# Side-chain changes in a minibinder against an ECF sigma factor

The target was an RNA polymerase sigma-70 factor (ECF subfamily) from Chitinophaga.

Target sequence: MSQHVDELLMEYIRQDDHKAFEVLFVKYYSVLREVSFHYSNNSEDAEEIAADVLHQLWQKRKDIIIEKNVKAYLSTAARNATFNVLRKKILIVEELSDSIEREYCNDYADTPASFRIRDIETEIHRSLEHLTHRQREIFRLYRFHEYTILEIAQLLRLSEGTVHFQLHKAHKRLREYFRIQFKHSKQGI

Starting binder: MSVFELIFEALDESGIDYDDDDIDYLLDVLMAFVDAAKSNGPDYISKEELRKEILAAIENIKKRKAQ

All structures and outcomes described here were predicted by computation, and none came from an experiment.

## L6R, L27K and A37E

With L6R, L27K and A37E, the binder's engagement was predicted to be severely impaired relative to the start. Its Leu6, Leu27 and Ala37 had rested against target Phe115, Phe178 and Ile117, respectively. No reliable complex emerged, plausibly because charged groups were ill suited to these nonpolar partners.

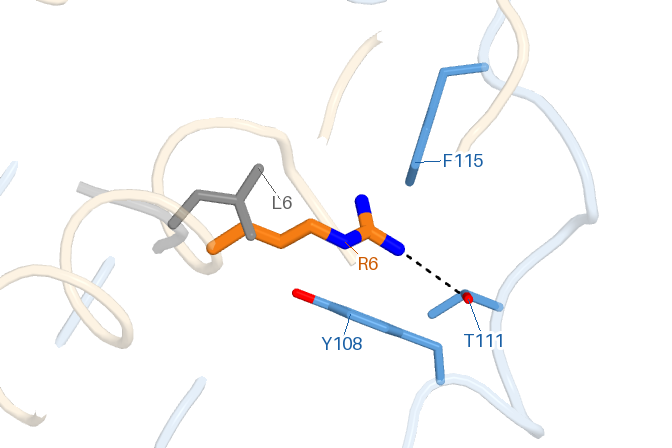
L6R near target Tyr108, Thr111 and Phe115, with the old side chain gray, the new one orange and target residues blue. Only one of the repeated predictions is pictured each time, with dashes for its possible hydrogen bonds; the description keeps to bonds found in a majority of the models.

## F4T, F8I and A36T

Once F4T, F8I and A36T were introduced, expected binding fell below that of the starting design. Binder Phe4 had nestled against target Glu123, Ile124 and Phe178, whereas threonine only grazed the surface. Binder Ile8 kept target Phe182 but lost Phe178 and Arg179. New hydrogen bonds from binder Thr36 apparently could not repay the lost aromatic packing.

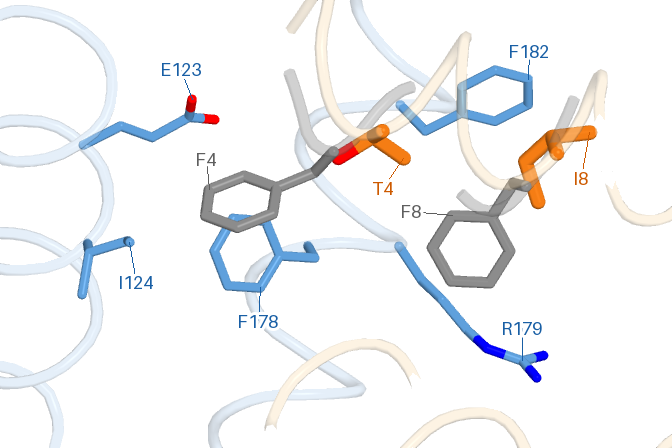
F4T and F8I beside target Glu123, Ile124, Phe178, Arg179 and Phe182.

## L27V, Y44F and E49D

L27V, Y44F and E49D brought essentially no predicted change from the start, which was retained. Binder Val27 still met target Phe178, and binder Phe44 still lay against target Arg116, suggesting that the tyrosine hydroxyl was dispensable. Binder Asp49 reached target Ile90 without evident benefit.

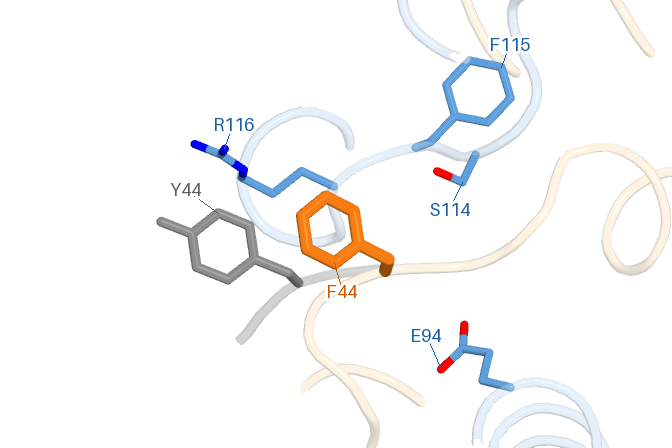
Y44F beside target Ser114, Phe115 and Arg116.

## F8W, L50Y and E53I

F8W, L50Y and E53I rendered the modelled binder neither more nor less potent, and were not kept. Binder Trp8 retained target Phe178 and Phe182, binder Tyr50 retained target Phe115, and binder Ile53 met target Leu86. Positions 8 and 50 seemed to tolerate larger aromatic groups that preserved nonpolar contact.

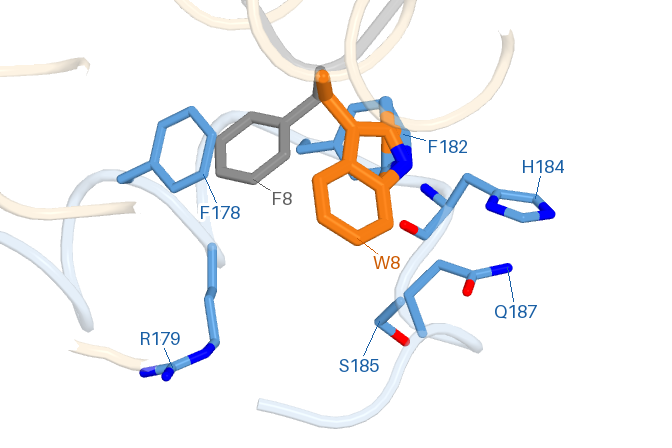
F8W near target Phe178, Arg179 and Phe182.

## V29I and A32G

The V29I and A32G variant performed worse in prediction than the start. Both original residues had touched target Tyr39 and Phe83. Isoleucine kept that packing, but glycine largely lost it, and the binder shifted, breaking the backbone hydrogen bond from its Asp43 to target Ile117. Removing the alanine methyl may have loosened both the fit and the helix.

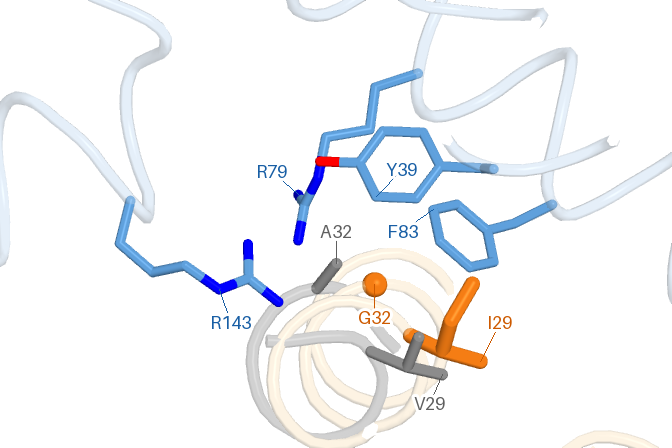
V29I and A32G beside target Tyr39, Arg79 and Phe83.

## F33Y, Y44R and E49R

When the binder took on F33Y, Y44R and E49R, its predicted engagement was impaired. Its ring at position 33 moved from target Phe83 and Arg87 to Leu86 and Ile90. On the binder's strand, Arg44 hydrogen-bonded to target Ser114 but brought positive charge beside target Arg116. Either the displaced ring or repulsion could have contributed.

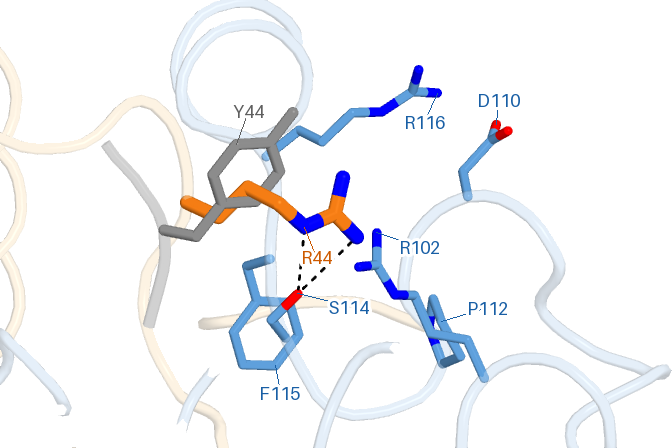
Y44R near target Ser114 and Arg116, with the old binder superimposed on the new pose.

## V29I, I45L and E49D

With V29I, I45L and E49D, binding was expected to stay level with the start, still the best design so far. Binder Leu45 preserved the backbone hydrogen bond to target Phe115 and the packing against Ile117. Binder Ile29 again kept its partners, which pointed to A32G as the likelier cause of the earlier loss.

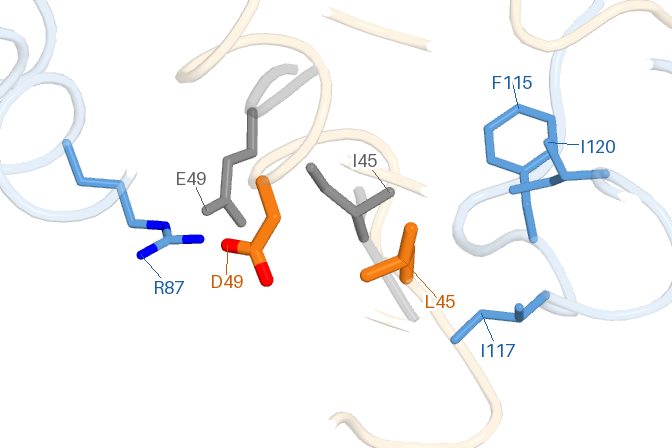
I45L and E49D with target Arg87, Phe115 and Ile117.

## E5D and K52D

E5D and K52D marked a predicted improvement and were carried forward. In the binder's first helix, Asp5 kept the hydrogen bond to target Ser185 and, along with binder Glu9, gained contact with target Phe182. In the third helix, position 52 exchanged a salt bridge to target Glu94 for one to Arg102. Closer packing or the new charge pairing might have been responsible.

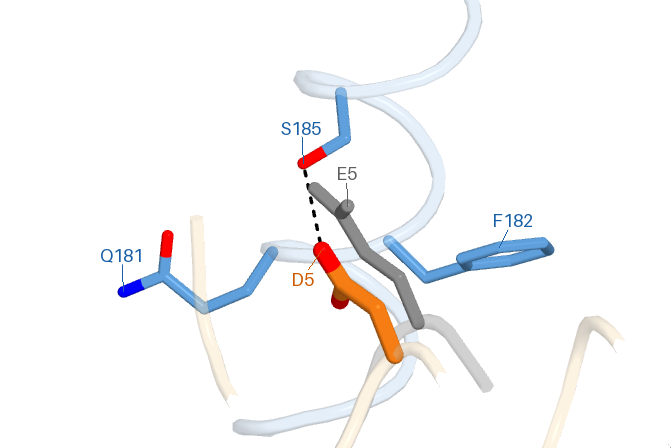
E5D beside target Gln181, Phe182 and Ser185.

## D28V, A32D and I45V

D28V, A32D and I45V left the binder far less potent in prediction than the best design so far. Binder Val28 lost the salt bridge to target Arg143 and the hydrogen bond to His171. Binder Asp32 abandoned target Tyr39 and Phe83, probably poor neighbours for a carboxylate. Binder Val45 maintained the strand contacts, making it the least likely culprit.

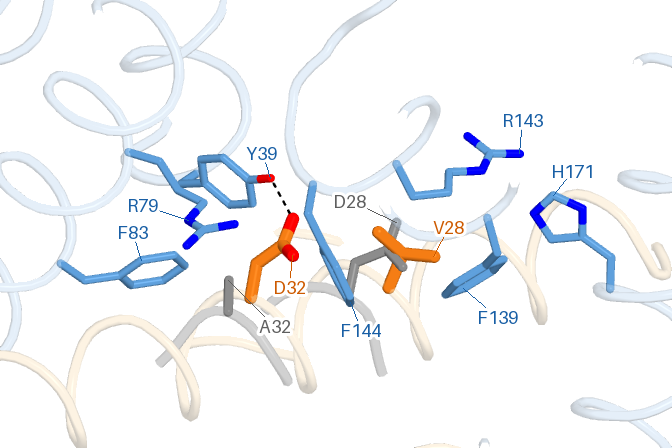
D28V and A32D among target Tyr39, Phe83, Arg143 and His171.

## D20W and F33H

The D20W and F33H variant was computed to perform far worse than the best design so far, and its placement was uncertain. Binder Asp20 had paired with target Arg175 and Arg179, and binder Phe33 had leaned on target Phe83. Tryptophan removed the complementary charge and histidine offered a more polar ring, so both could have mattered.

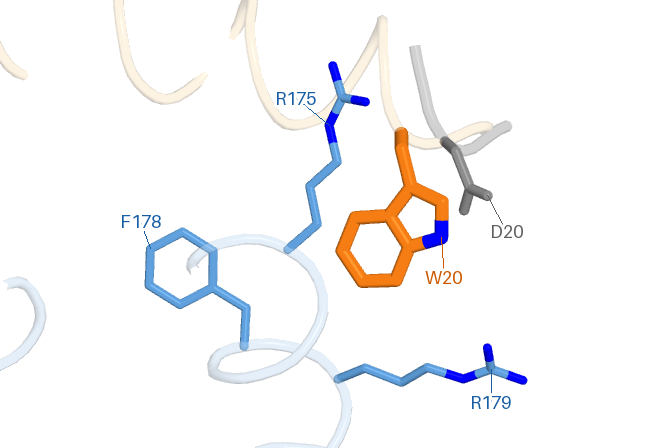
D20W near target Arg175, Phe178 and Arg179.

## F4G, D24E and K63E

With F4G, D24E and K63E, engagement was predicted to suffer greatly. Binder Glu24 kept the salt bridge to target Arg175, and K63E removed a positive charge near target Lys89. Suspicion therefore fell on binder Gly4, which had no ring to fill the space beside target Ile124 and Phe178.

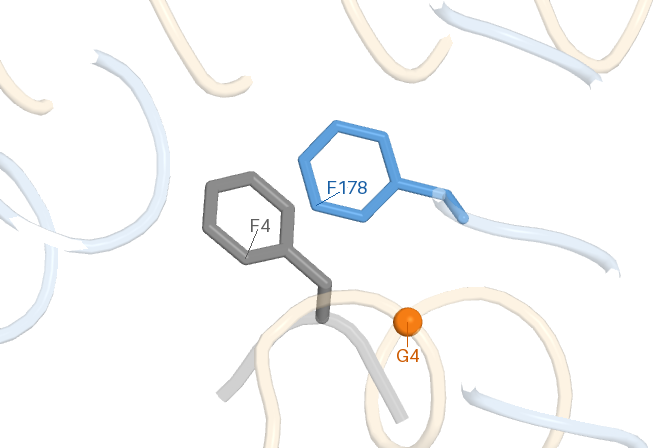
F4G beside target Phe178, with the old binder superimposed on the new pose.

## N40Y and L50K

Once N40Y and L50K were made, expected binding dropped sharply, and no dependable bound arrangement was found. Binder Asn40 had only brushed target Asn80, whereas binder Leu50 had sat against target Phe115. A charge beside that ring was a plausible cause, although the bulky tyrosine could not be excluded.

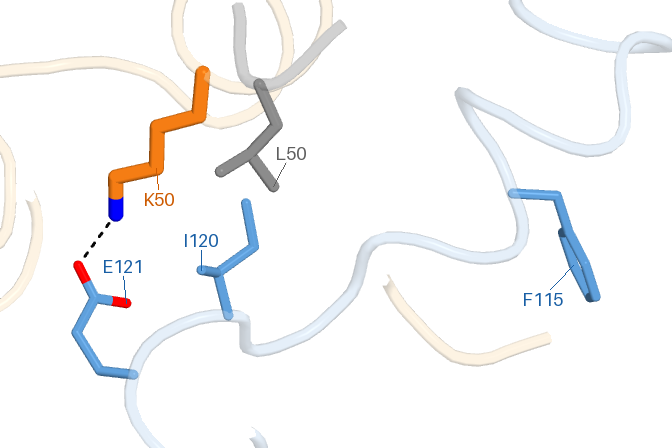
L50K near target Phe115, Ile120 and Glu121.

## M31Q and R51K

M31Q and R51K amounted to a large predicted regression, with the binder's position left unresolved. Its Met31 had fitted among target Ile124, Phe139, Phe144 and Phe178, while its Arg51 had no consistent partner. Putting a polar amide into that hydrophobic cluster seemed the likelier problem.

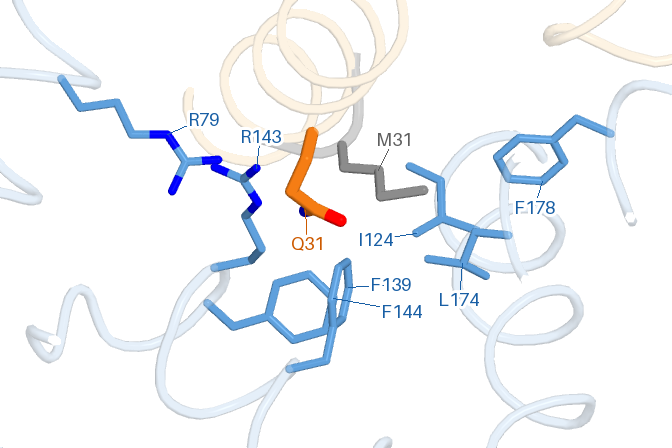
M31Q among target Ile124, Phe139, Phe144 and Phe178.

## N40L and L55I

N40L and L55I rendered the modelled binder less potent. Its Leu40 met target Arg87 and Ile90 in a shifted complex, while its Ile55 made no lasting contact. Binder Phe33 left target Phe83, and binder Asn60 lost target Tyr39 and Asn41. The new packing apparently did not compensate.

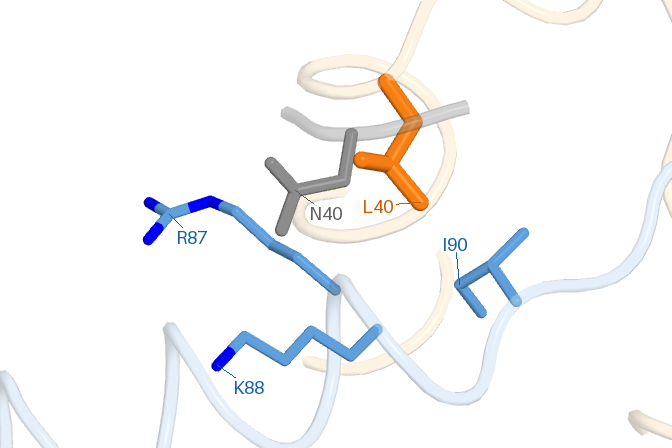
N40L near target Arg87, Lys88 and Ile90, with the old binder superimposed on the new pose.

## D5S, P42E and I45L

The D5S, P42E and I45L variant was predicted to outperform the best design so far, and replaced it. Binder Pro42, in a loop, had scarcely reached target Ile117, whereas glutamate formed a salt bridge with target Arg87. Nearby, binder Ser39 and Asn40 gained hydrogen bonds to target Asn80 and Asn84. Binder Ser5 lost its bond to target Ser185 and binder Leu45 kept the same partners, so P42E was the likeliest contributor, though never tried alone.

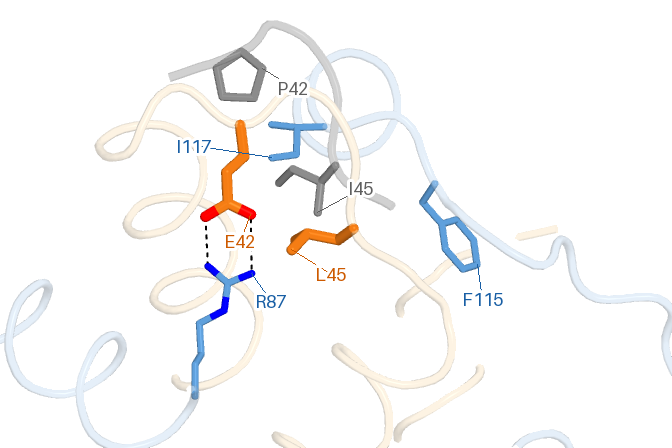
I45L and P42E beside target Arg87, Phe115 and Ile117.

## D24E, D28N and L50K

When the binder took on D24E, D28N and L50K, its predicted engagement was severely impaired, leaving no trustworthy complex. D24E conserved the charge facing target Arg175, but D28N neutralized the partner of target Arg143, and L50K again replaced a nonpolar neighbour of target Phe115. Either of the latter changes could have explained the loss.

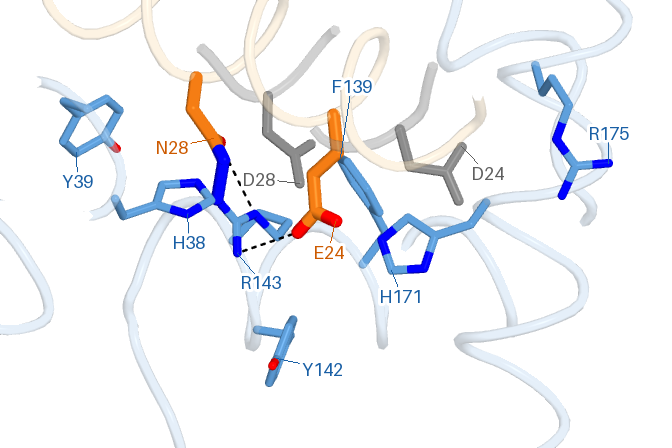
D28N and D24E near target Tyr39, Arg143, His171 and Arg175.

## The resulting design

The best design overall carried E5S (by way of aspartate), P42E, I45L and K52D. It was predicted to bind far better than the start, with a confidently modelled interface.

Final binder: MSVFSLIFEALDESGIDYDDDDIDYLLDVLMAFVDAAKSNGEDYLSKEELRDEILAAIENIKKRKAQ

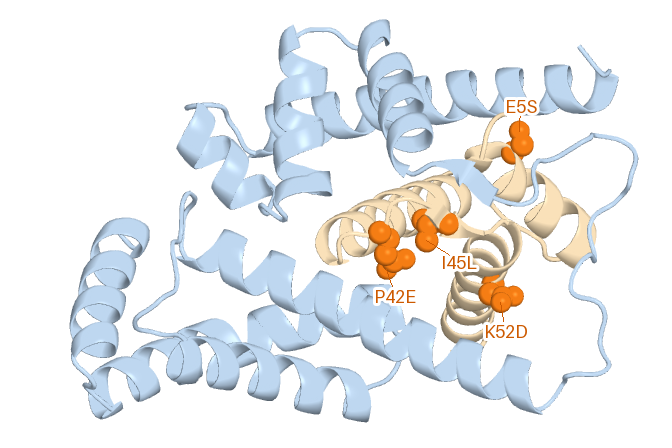
The final complex, with the target pale blue, the binder pale orange and side chains differing from the start as orange spheres.

## What the predictions favored

The predictions favored a nonpolar core on the binder: aromatic rings at positions 4 and 8 against target Phe178, methionine at 31 among target Ile124, Phe139 and Phe144, and alanine at 32 and phenylalanine at 33 against target Phe83. Target Phe115 was best served by hydrophobic side chains at binder positions 6 and 50 and by backbone pairing with an aliphatic residue at 45.

Around that core, they favored acidic residues at binder positions 20 and 24 for target Arg175, at 28 for Arg143, and at 42 for Arg87. The case for binder Asp52 was less clear, since it ended near the like charge of target Glu94 while binder Glu48 paired with target Arg102.

Because changes came in groups, these assignments remained inferences. The changes to avoid appeared to be charged or polar groups in the core, loss of the ring at binder position 4 or the methyl at 32, and removal of the carboxylates facing the target's arginines.